# Shaping a minibinder against a DJ-1/PfpI family protein

The target, a DJ-1/PfpI family protein from an Anaerolineales bacterium: MSHNKQMTLPDILILVAPHFEEKAVVYCLSTLRQQGLLVSLVSITPGKVQSRRGMSLCPDASLSEMEDLLATAPADKHQLVLLAGGADCAATILADPRTHYLVQRVLQRGGWLATMAETYELVRETGLLHADWLDRFLRQGSGVETAVFVQQIVDCMAAI

The starting binder, 82 residues long: MSEEEKKREEKFKHFLEEAKKIFSDKEYKLFLKVFSGEPISKLSKSERKLFEKTPDRIFEFATSRLTGREMLYLRKFLKKKQ

Here is the predicted structure of the unmutated complex.
Amino acid sequence: MSHNKQMTLPDILILVAPHFEEKAVVYCLSTLRQQGLLVSLVSITPGKVQSRRGMSLCPDASLSEMEDLLATAPADKHQLVLLAGGADCAATILADPRTHYLVQRVLQRGGWLATMAETYELVRETGLLHADWLDRFLRQGSGVETAVFVQQIVDCMAAI
Amino acid sequence: MSEEEKKREEKFKHFLEEAKKIFSDKEYKLFLKVFSGEPISKLSKSERKLFEKTPDRIFEFATSRLTGREMLYLRKFLKKKQ
């Protein structure tokens, strides 16, 4: 990629909010980027975000900046949105109507939604995932190790 | 009602009173719809347009004061008042 970050559409968006599970998020980000995927860490609020155990990360973009970028995306760009755990992080992300709009746009373009284990029940309760898109939904099951889940994401992106 | 629930409801009352002072009347009405869990599809065109201008302010205000789980409890609290 020869474009700067603001002009480059990611393959994968990892959504985070305060109290995100840093070990899982950092592992996903690092491993997916090692596979050559364009991965953006996206926070619902501007600026640094603090993890559950006190790590401060500078996101690649805010949700507002990412919405602006995706508004210009080609209709054939297939992306995956990953909702980060834990429960407080996921609850914050899902409280934001912009999350619903973002995910709908990605799914409508033939993309995917992925959820860490703690987030699935909240996703179901909010009605974010419609029945029409269940075949493009990747759930980290209870007890599934992060490494196994990330490999499922890699396999998903290879098949696109 | 438990002591934990009373403390949480007092925190929510303070949170909402502070929000009312910081946000305009129109912004505050939207704030309540957002945290009560109103679907985006049920917001009016003017409400959606207003939300496009204010979401960072709304969520910076909320995340600096409440955890995500507290936001879930807030949703239930606001629905009881309807």

The site on the target includes loop residues Pro18, Ile44, Thr45, Pro46 and Asp96, with helical residues such as Ser64, Asp88, Ala91, Thr92, Ala95, Pro97 and Arg98. All structures and outcomes here come from a model and have not been verified by measurement. Each trial changes binder residues in the best design so far and is judged against that design.

## Along helix 3

Would Arg48 to Gly with Thr63 to Ser leave the binder binding any differently?

Prediction: Yes, far more weakly, with no reliable placement on the target. In helix 3, Arg48 grazes target Tyr101 and Thr63 rests against target Pro18. Glycine may loosen the helix, and serine lacks threonine's methyl group, but their effects cannot be separated.

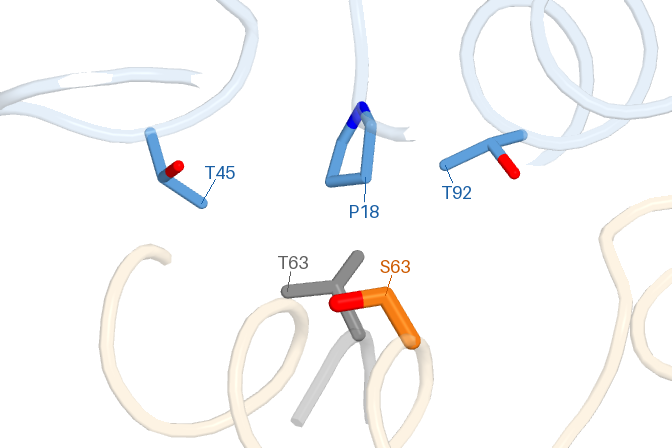
Thr63 to Ser near target Pro18, Thr45 and Thr92, with the old side chain gray, the new one orange and target residues blue. Dashes in these pictures mark polar contacts in a single prediction; only those that persist from model to model count as bonds in the text.

Is there any binding benefit from Pro55 to His with Asp56 to Gln?

Prediction: None; the pair is a liability. His55 lies against target Arg98, as proline does. Gln56 still touches target Pro46 but loses aspartate's hydrogen bond to Ser64 and salt bridge with Arg98, a plausible cost of removing the charge. Binder Phe59 also loses contact with target Pro97, and binder Glu60 with Thr45.

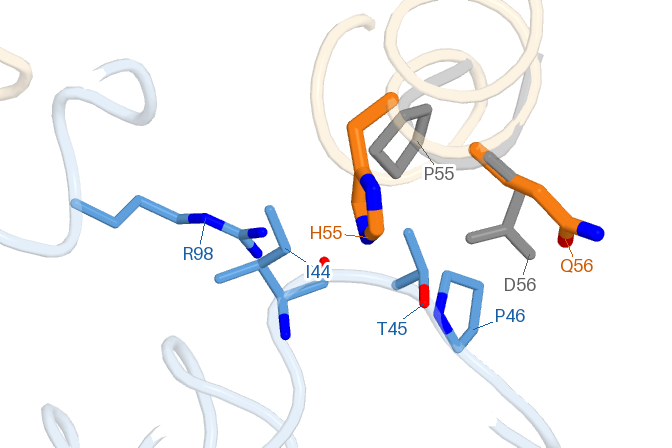
Asp56 to Gln and Pro55 to His near target Ile44, Thr45, Pro46 and Arg98, with the old binder laid onto the new pose.

How is the thermodynamic favourability of binding affected by Phe59 to Asn?

Prediction: It drops sharply, and the model finds no convincing complex. The Phe59 ring nestles among target Ile44, Ala95, Asp96 and Pro97. Small, polar asparagine probably cannot cover this largely nonpolar patch.

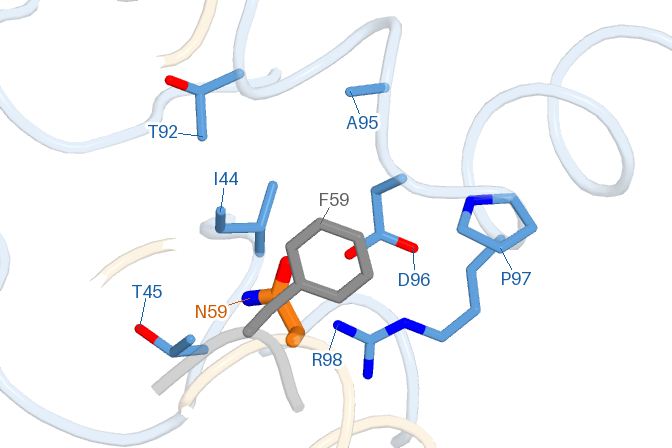
Phe59 to Asn near target Ile44, Ala95, Asp96 and Pro97.

## Across helices 3 and 4

Is complex formation favoured or disfavoured by Leu72 to Phe?

Prediction: Neither; formation is about the same. Both side chains reach from helix 4 to target Ala91, so the ring appears to fit without adding anything. Leucine stays.

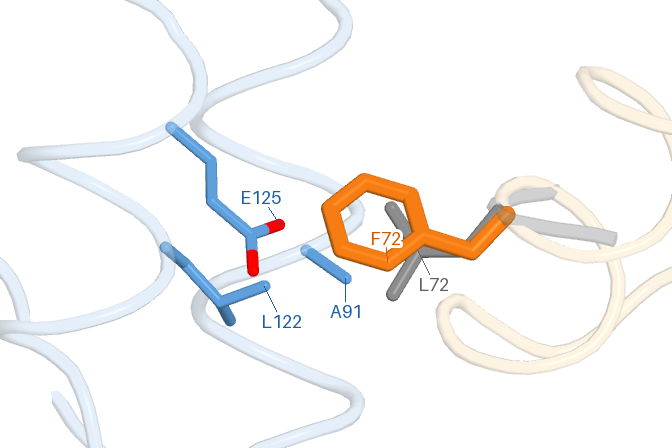
Leu72 to Phe near target Ala91, Leu122 and Glu125.

Would Phe51 to Lys with Asp56 to His alter how the binder holds the target?

Prediction: Yes, it binds far more weakly and has no dependable pose. Phe51, in helix 3, covers target Pro97 and Arg98, while Asp56 pairs with that same arginine. Together the changes remove a ring and a negative charge and bring a positive charge near Arg98, probably a poor match.

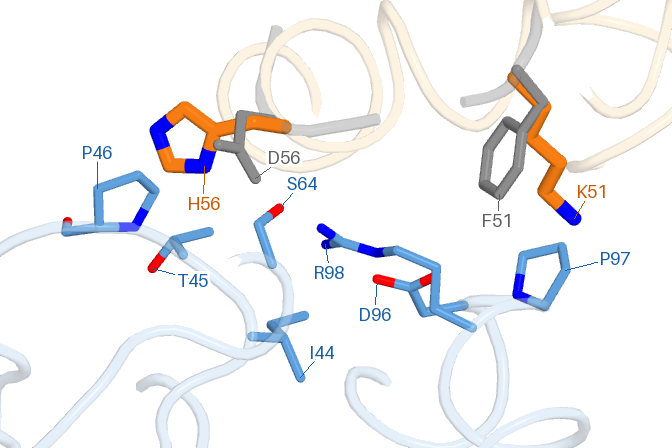
Asp56 to His and Phe51 to Lys near target Ser64, Pro97 and Arg98, with the variant laid onto the earlier design's pose.

Does binding gain anything from Phe59 to Leu?

Prediction: No, it suffers badly, and the binder's position becomes uncertain. Leucine is hydrophobic, yet fails here as asparagine does. This suggests that the patch from target Ile44 to Pro97 needs the ring's size and flat shape.

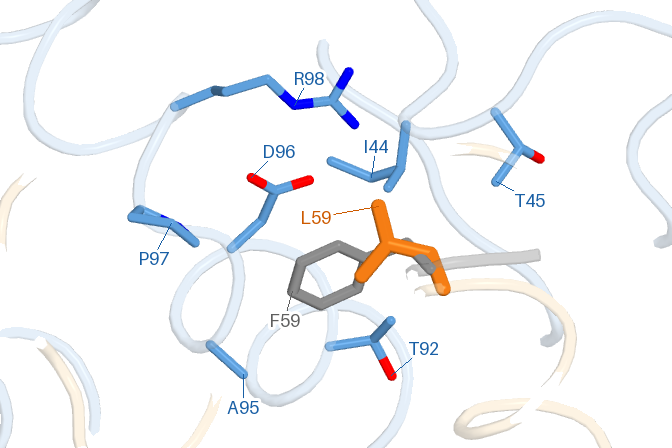
Phe59 to Leu near target Ile44, Ala95, Asp96 and Pro97.

What happens to the favourability of binding with Gly68 to Phe and Leu72 to Met?

Prediction: It falls steeply, leaving no trustworthy arrangement. Gly68, in helix 4, skims target Asp88, Ala91 and Thr92, where a bulky ring may have no room. Methionine's effect on the contact with target Ala91 cannot be judged separately.

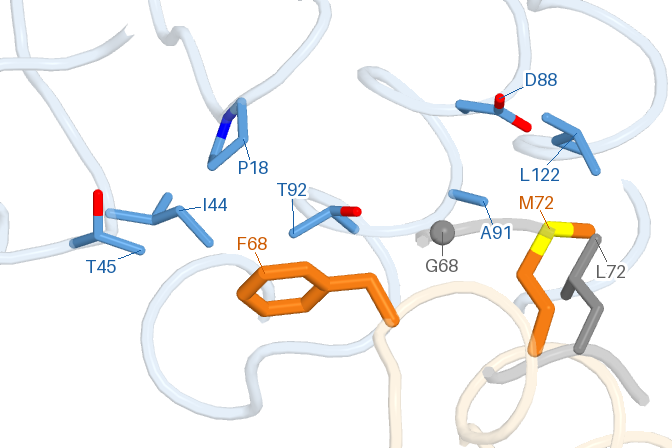
Gly68 to Phe and Leu72 to Met near target Asp88, Ala91 and Thr92.

Do Phe59 to Leu and Leu72 to Tyr favour or disfavour the complex?

Prediction: They strongly disfavour it, and no clear pose emerges. Leu59 alone already has this effect, so the trial shows only that tyrosine, replacing the leucine beside target Ala91, does not rescue it.

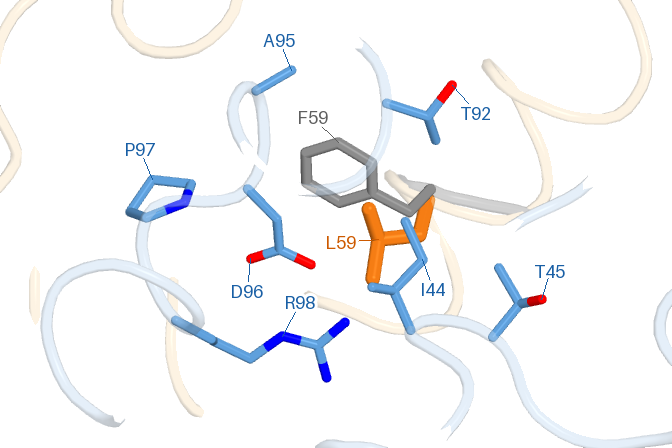
Phe59 to Leu near target Ile44, Ala95 and Pro97, with the variant laid onto the earlier design's pose.

## Around target Pro97 and Arg98

Would Met1 to Pro with Ile40 to Leu make any difference to binding?

Prediction: Yes, binding is stronger, and both changes are carried forward. Position 1 makes no lasting target contact either way. In the loop before helix 3, Leu40 meets target Pro97 just as isoleucine does. Its different branching may fit better, but the contacts do not explain the gain or show which change supplies it.

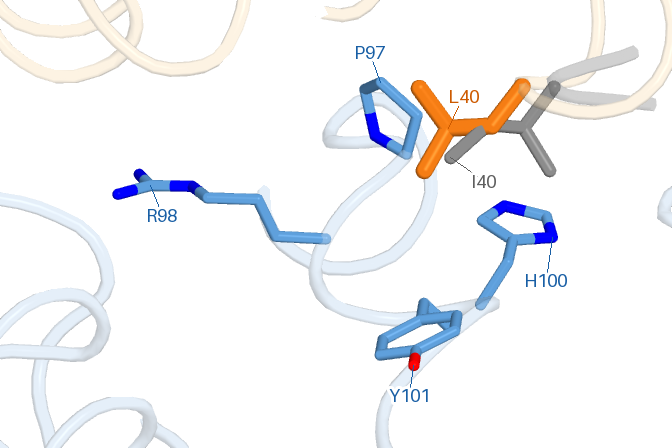
Ile40 to Leu near target Pro97, Arg98, His100 and Tyr101.

Is there a binding benefit from Phe51 to Tyr with Arg75 to Met?

Prediction: None; binding weakens. Tyr51 keeps the contact with target Arg98 and hydrogen-bonds to Asp96, but gives up Pro97. In helix 4, Met75 reaches target Ala95, where arginine has no steady contact.

Elsewhere, binder Met71 and Leu72 also gain target Ala95 and binder Val34 gains Pro97, while binder Thr63 leaves Pro18 and binder Arg69 stops packing against Asp88. The binder seems to shift, and a new hydrogen bond does not guarantee a better fit.

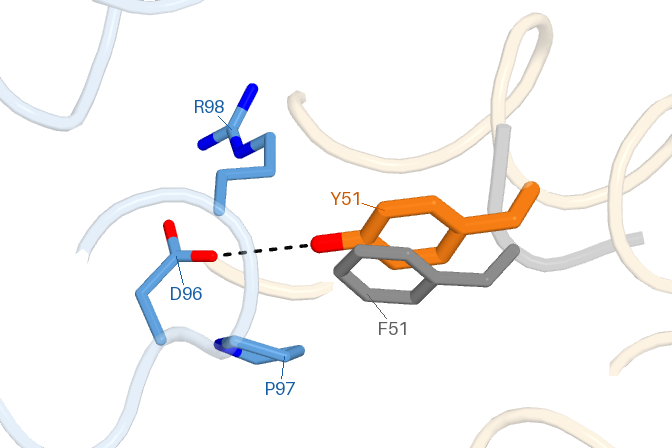
Phe51 to Tyr near target Asp96, Pro97 and Arg98.

How does binding favourability respond to Val34 to Gln with Phe59 to Leu?

Prediction: It goes far down, and the model cannot place the binder with confidence. Val34, in helix 2, only brushes target Ala95 and Pro97 in the best design so far. Losing the Phe59 ring could account for the whole result, so little is learned about glutamine.

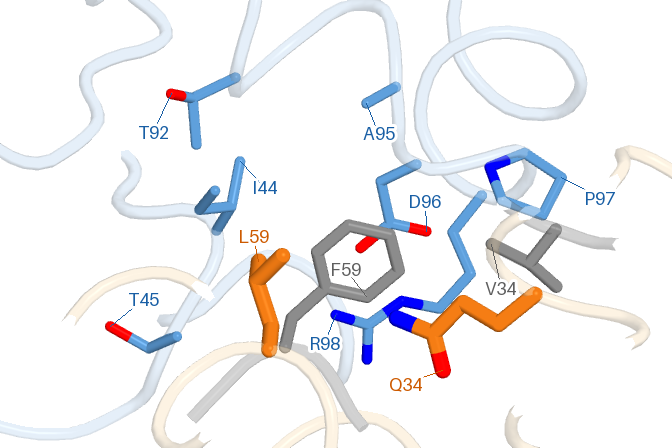
Phe59 to Leu and Val34 to Gln near target Ile44, Ala95 and Pro97.

Is complex formation helped or hindered by Pro55 to Ala?

Prediction: It is greatly helped, and alanine is carried forward. Ala55 keeps the contact with target Arg98, and binder Val34 settles against Pro97. Alanine restores a backbone NH and suits helices, so it may steady the stretch bearing Asp56 and Phe59. Histidine also replaces this proline in an earlier trial, but the accompanying loss of Asp56 could mask any benefit.

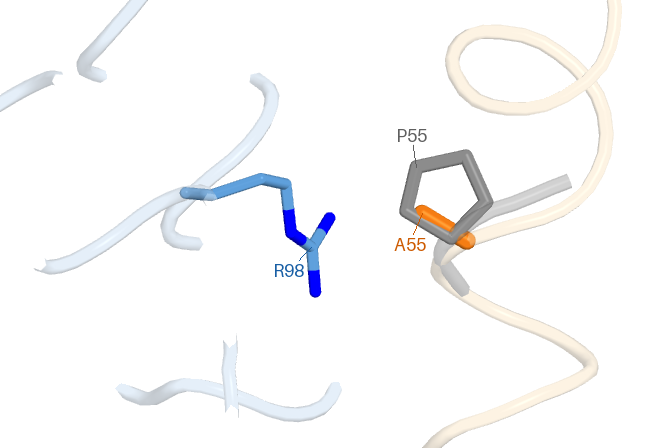
Pro55 to Ala beside target Arg98.

## The flanks of helices 3 and 4

Would Asp56 to Ser with Met71 to Val leave binding any different?

Prediction: Yes, far weaker, without a credible bound structure. Serine cannot replace aspartate's salt bridge with target Arg98. Met71, in helix 4, lightly touches target Thr92 and Ala95, and valine is shorter. Every variant lacking Asp56 fares worse, which points to that charge, though each carries a second change.

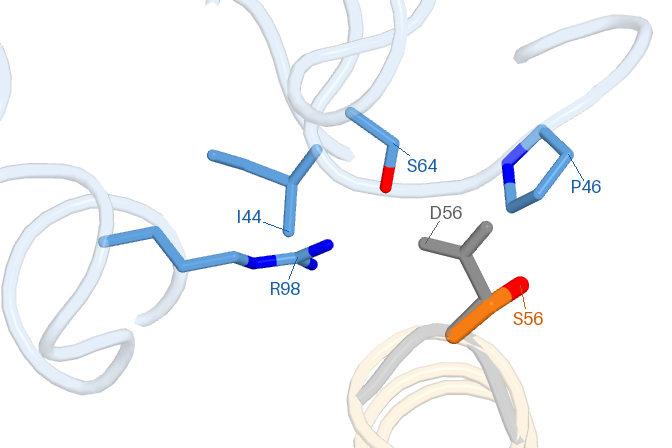
Asp56 to Ser near target Pro46, Ser64 and Arg98, with the variant laid onto the earlier design's pose.

Is there any benefit from Arg75 to Met alone?

Prediction: No benefit and no real harm, so arginine stays. Arg75 grazes target Leu94, whereas methionine lies against Ala95, and binder Met71 closes on Thr92. This neutral result suggests that Tyr51 is behind the earlier pair's loss, although the surrounding design now differs.

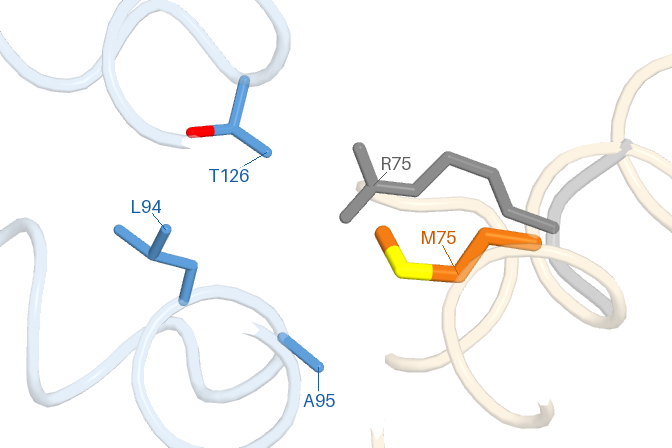
Arg75 to Met near target Leu94, Ala95 and Thr126.

How is binding favourability affected by Glu60 to Ile?

Prediction: It is essentially unaffected, and glutamate stays. Both side chains extend from helix 3 to target Thr45 and Pro46, so this contact seems to depend little on charge.

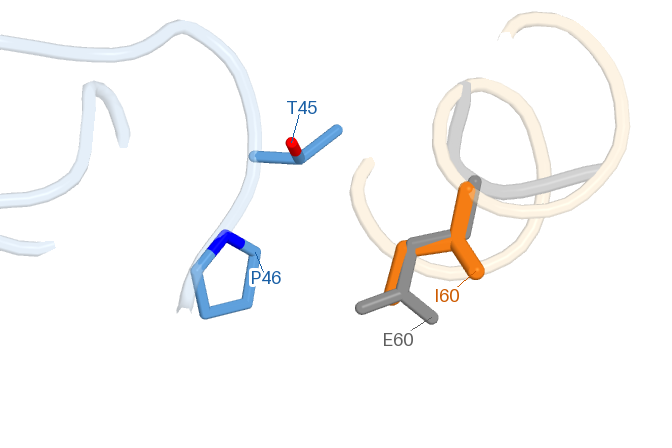
Glu60 to Ile near target Thr45 and Pro46.

Is the complex favoured or disfavoured by Glu52 to Asp with Tyr73 to Asp?

Prediction: Favoured, and both changes are kept. Neither position 52 in helix 3 nor 73 in helix 4 steadily touches the target, before or after. Yet binder Leu40 gains target Arg98 and Tyr101, and the binder's Gly68 backbone hydrogen-bonds to target Asp88, while binder Arg69 loses its salt bridge to that aspartate. The effect is presumably indirect and cannot be assigned to either change.

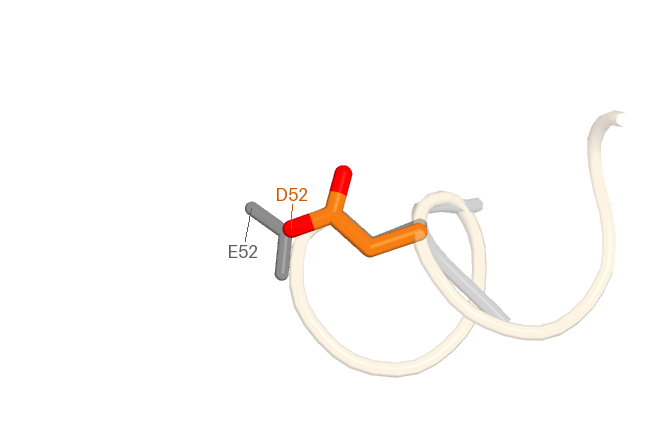
Glu52 to Asp, with no target residue close enough to be drawn.

## The whole interface

The best design overall carries Pro1, Leu40, Asp52, Ala55 and Asp73. It is predicted to bind far better than the start, with a confidently modelled interface.

Its sequence: PSEEEKKREEKFKHFLEEAKKIFSDKEYKLFLKVFSGEPLSKLSKSERKLFDKTADRIFEFATSRLTGREMLDLRKFLKKKQ

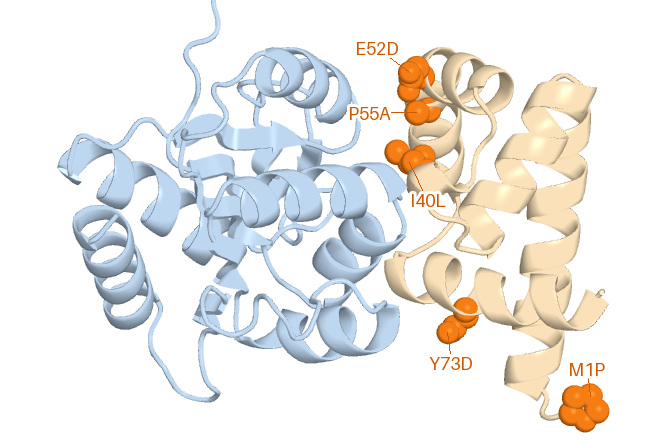
The final complex, with the target pale blue, the binder pale orange and side chains that differ from the start as orange spheres.

The predictions favour a phenylalanine at binder position 59, covering target Ile44, Ala95, Asp96 and Pro97, and an aspartate at 56, pairing with target Arg98 and Ser64. They favour alanine over proline at 55, with nonpolar Val34, Leu40 and Phe51 gathered around target Pro97.

In helix 4, the favoured design keeps Gly68, whose backbone hydrogen-bonds to target Asp88 and Thr92, and lays Met71 and Leu72 over target Ala95 and its neighbours. Binder Arg48 and Arg69 form salt bridges with target Glu67 and Glu125, respectively. Position 60 tolerates isoleucine, 72 phenylalanine and 75 methionine, without predicted gain.

The clearest thing to avoid is a smaller, nonaromatic residue at 59. On the less certain evidence of paired changes, the predictions also discourage removing the charge at 56, putting lysine or tyrosine at 51, adding bulk at 68, and trimming Arg48 and Thr63 together.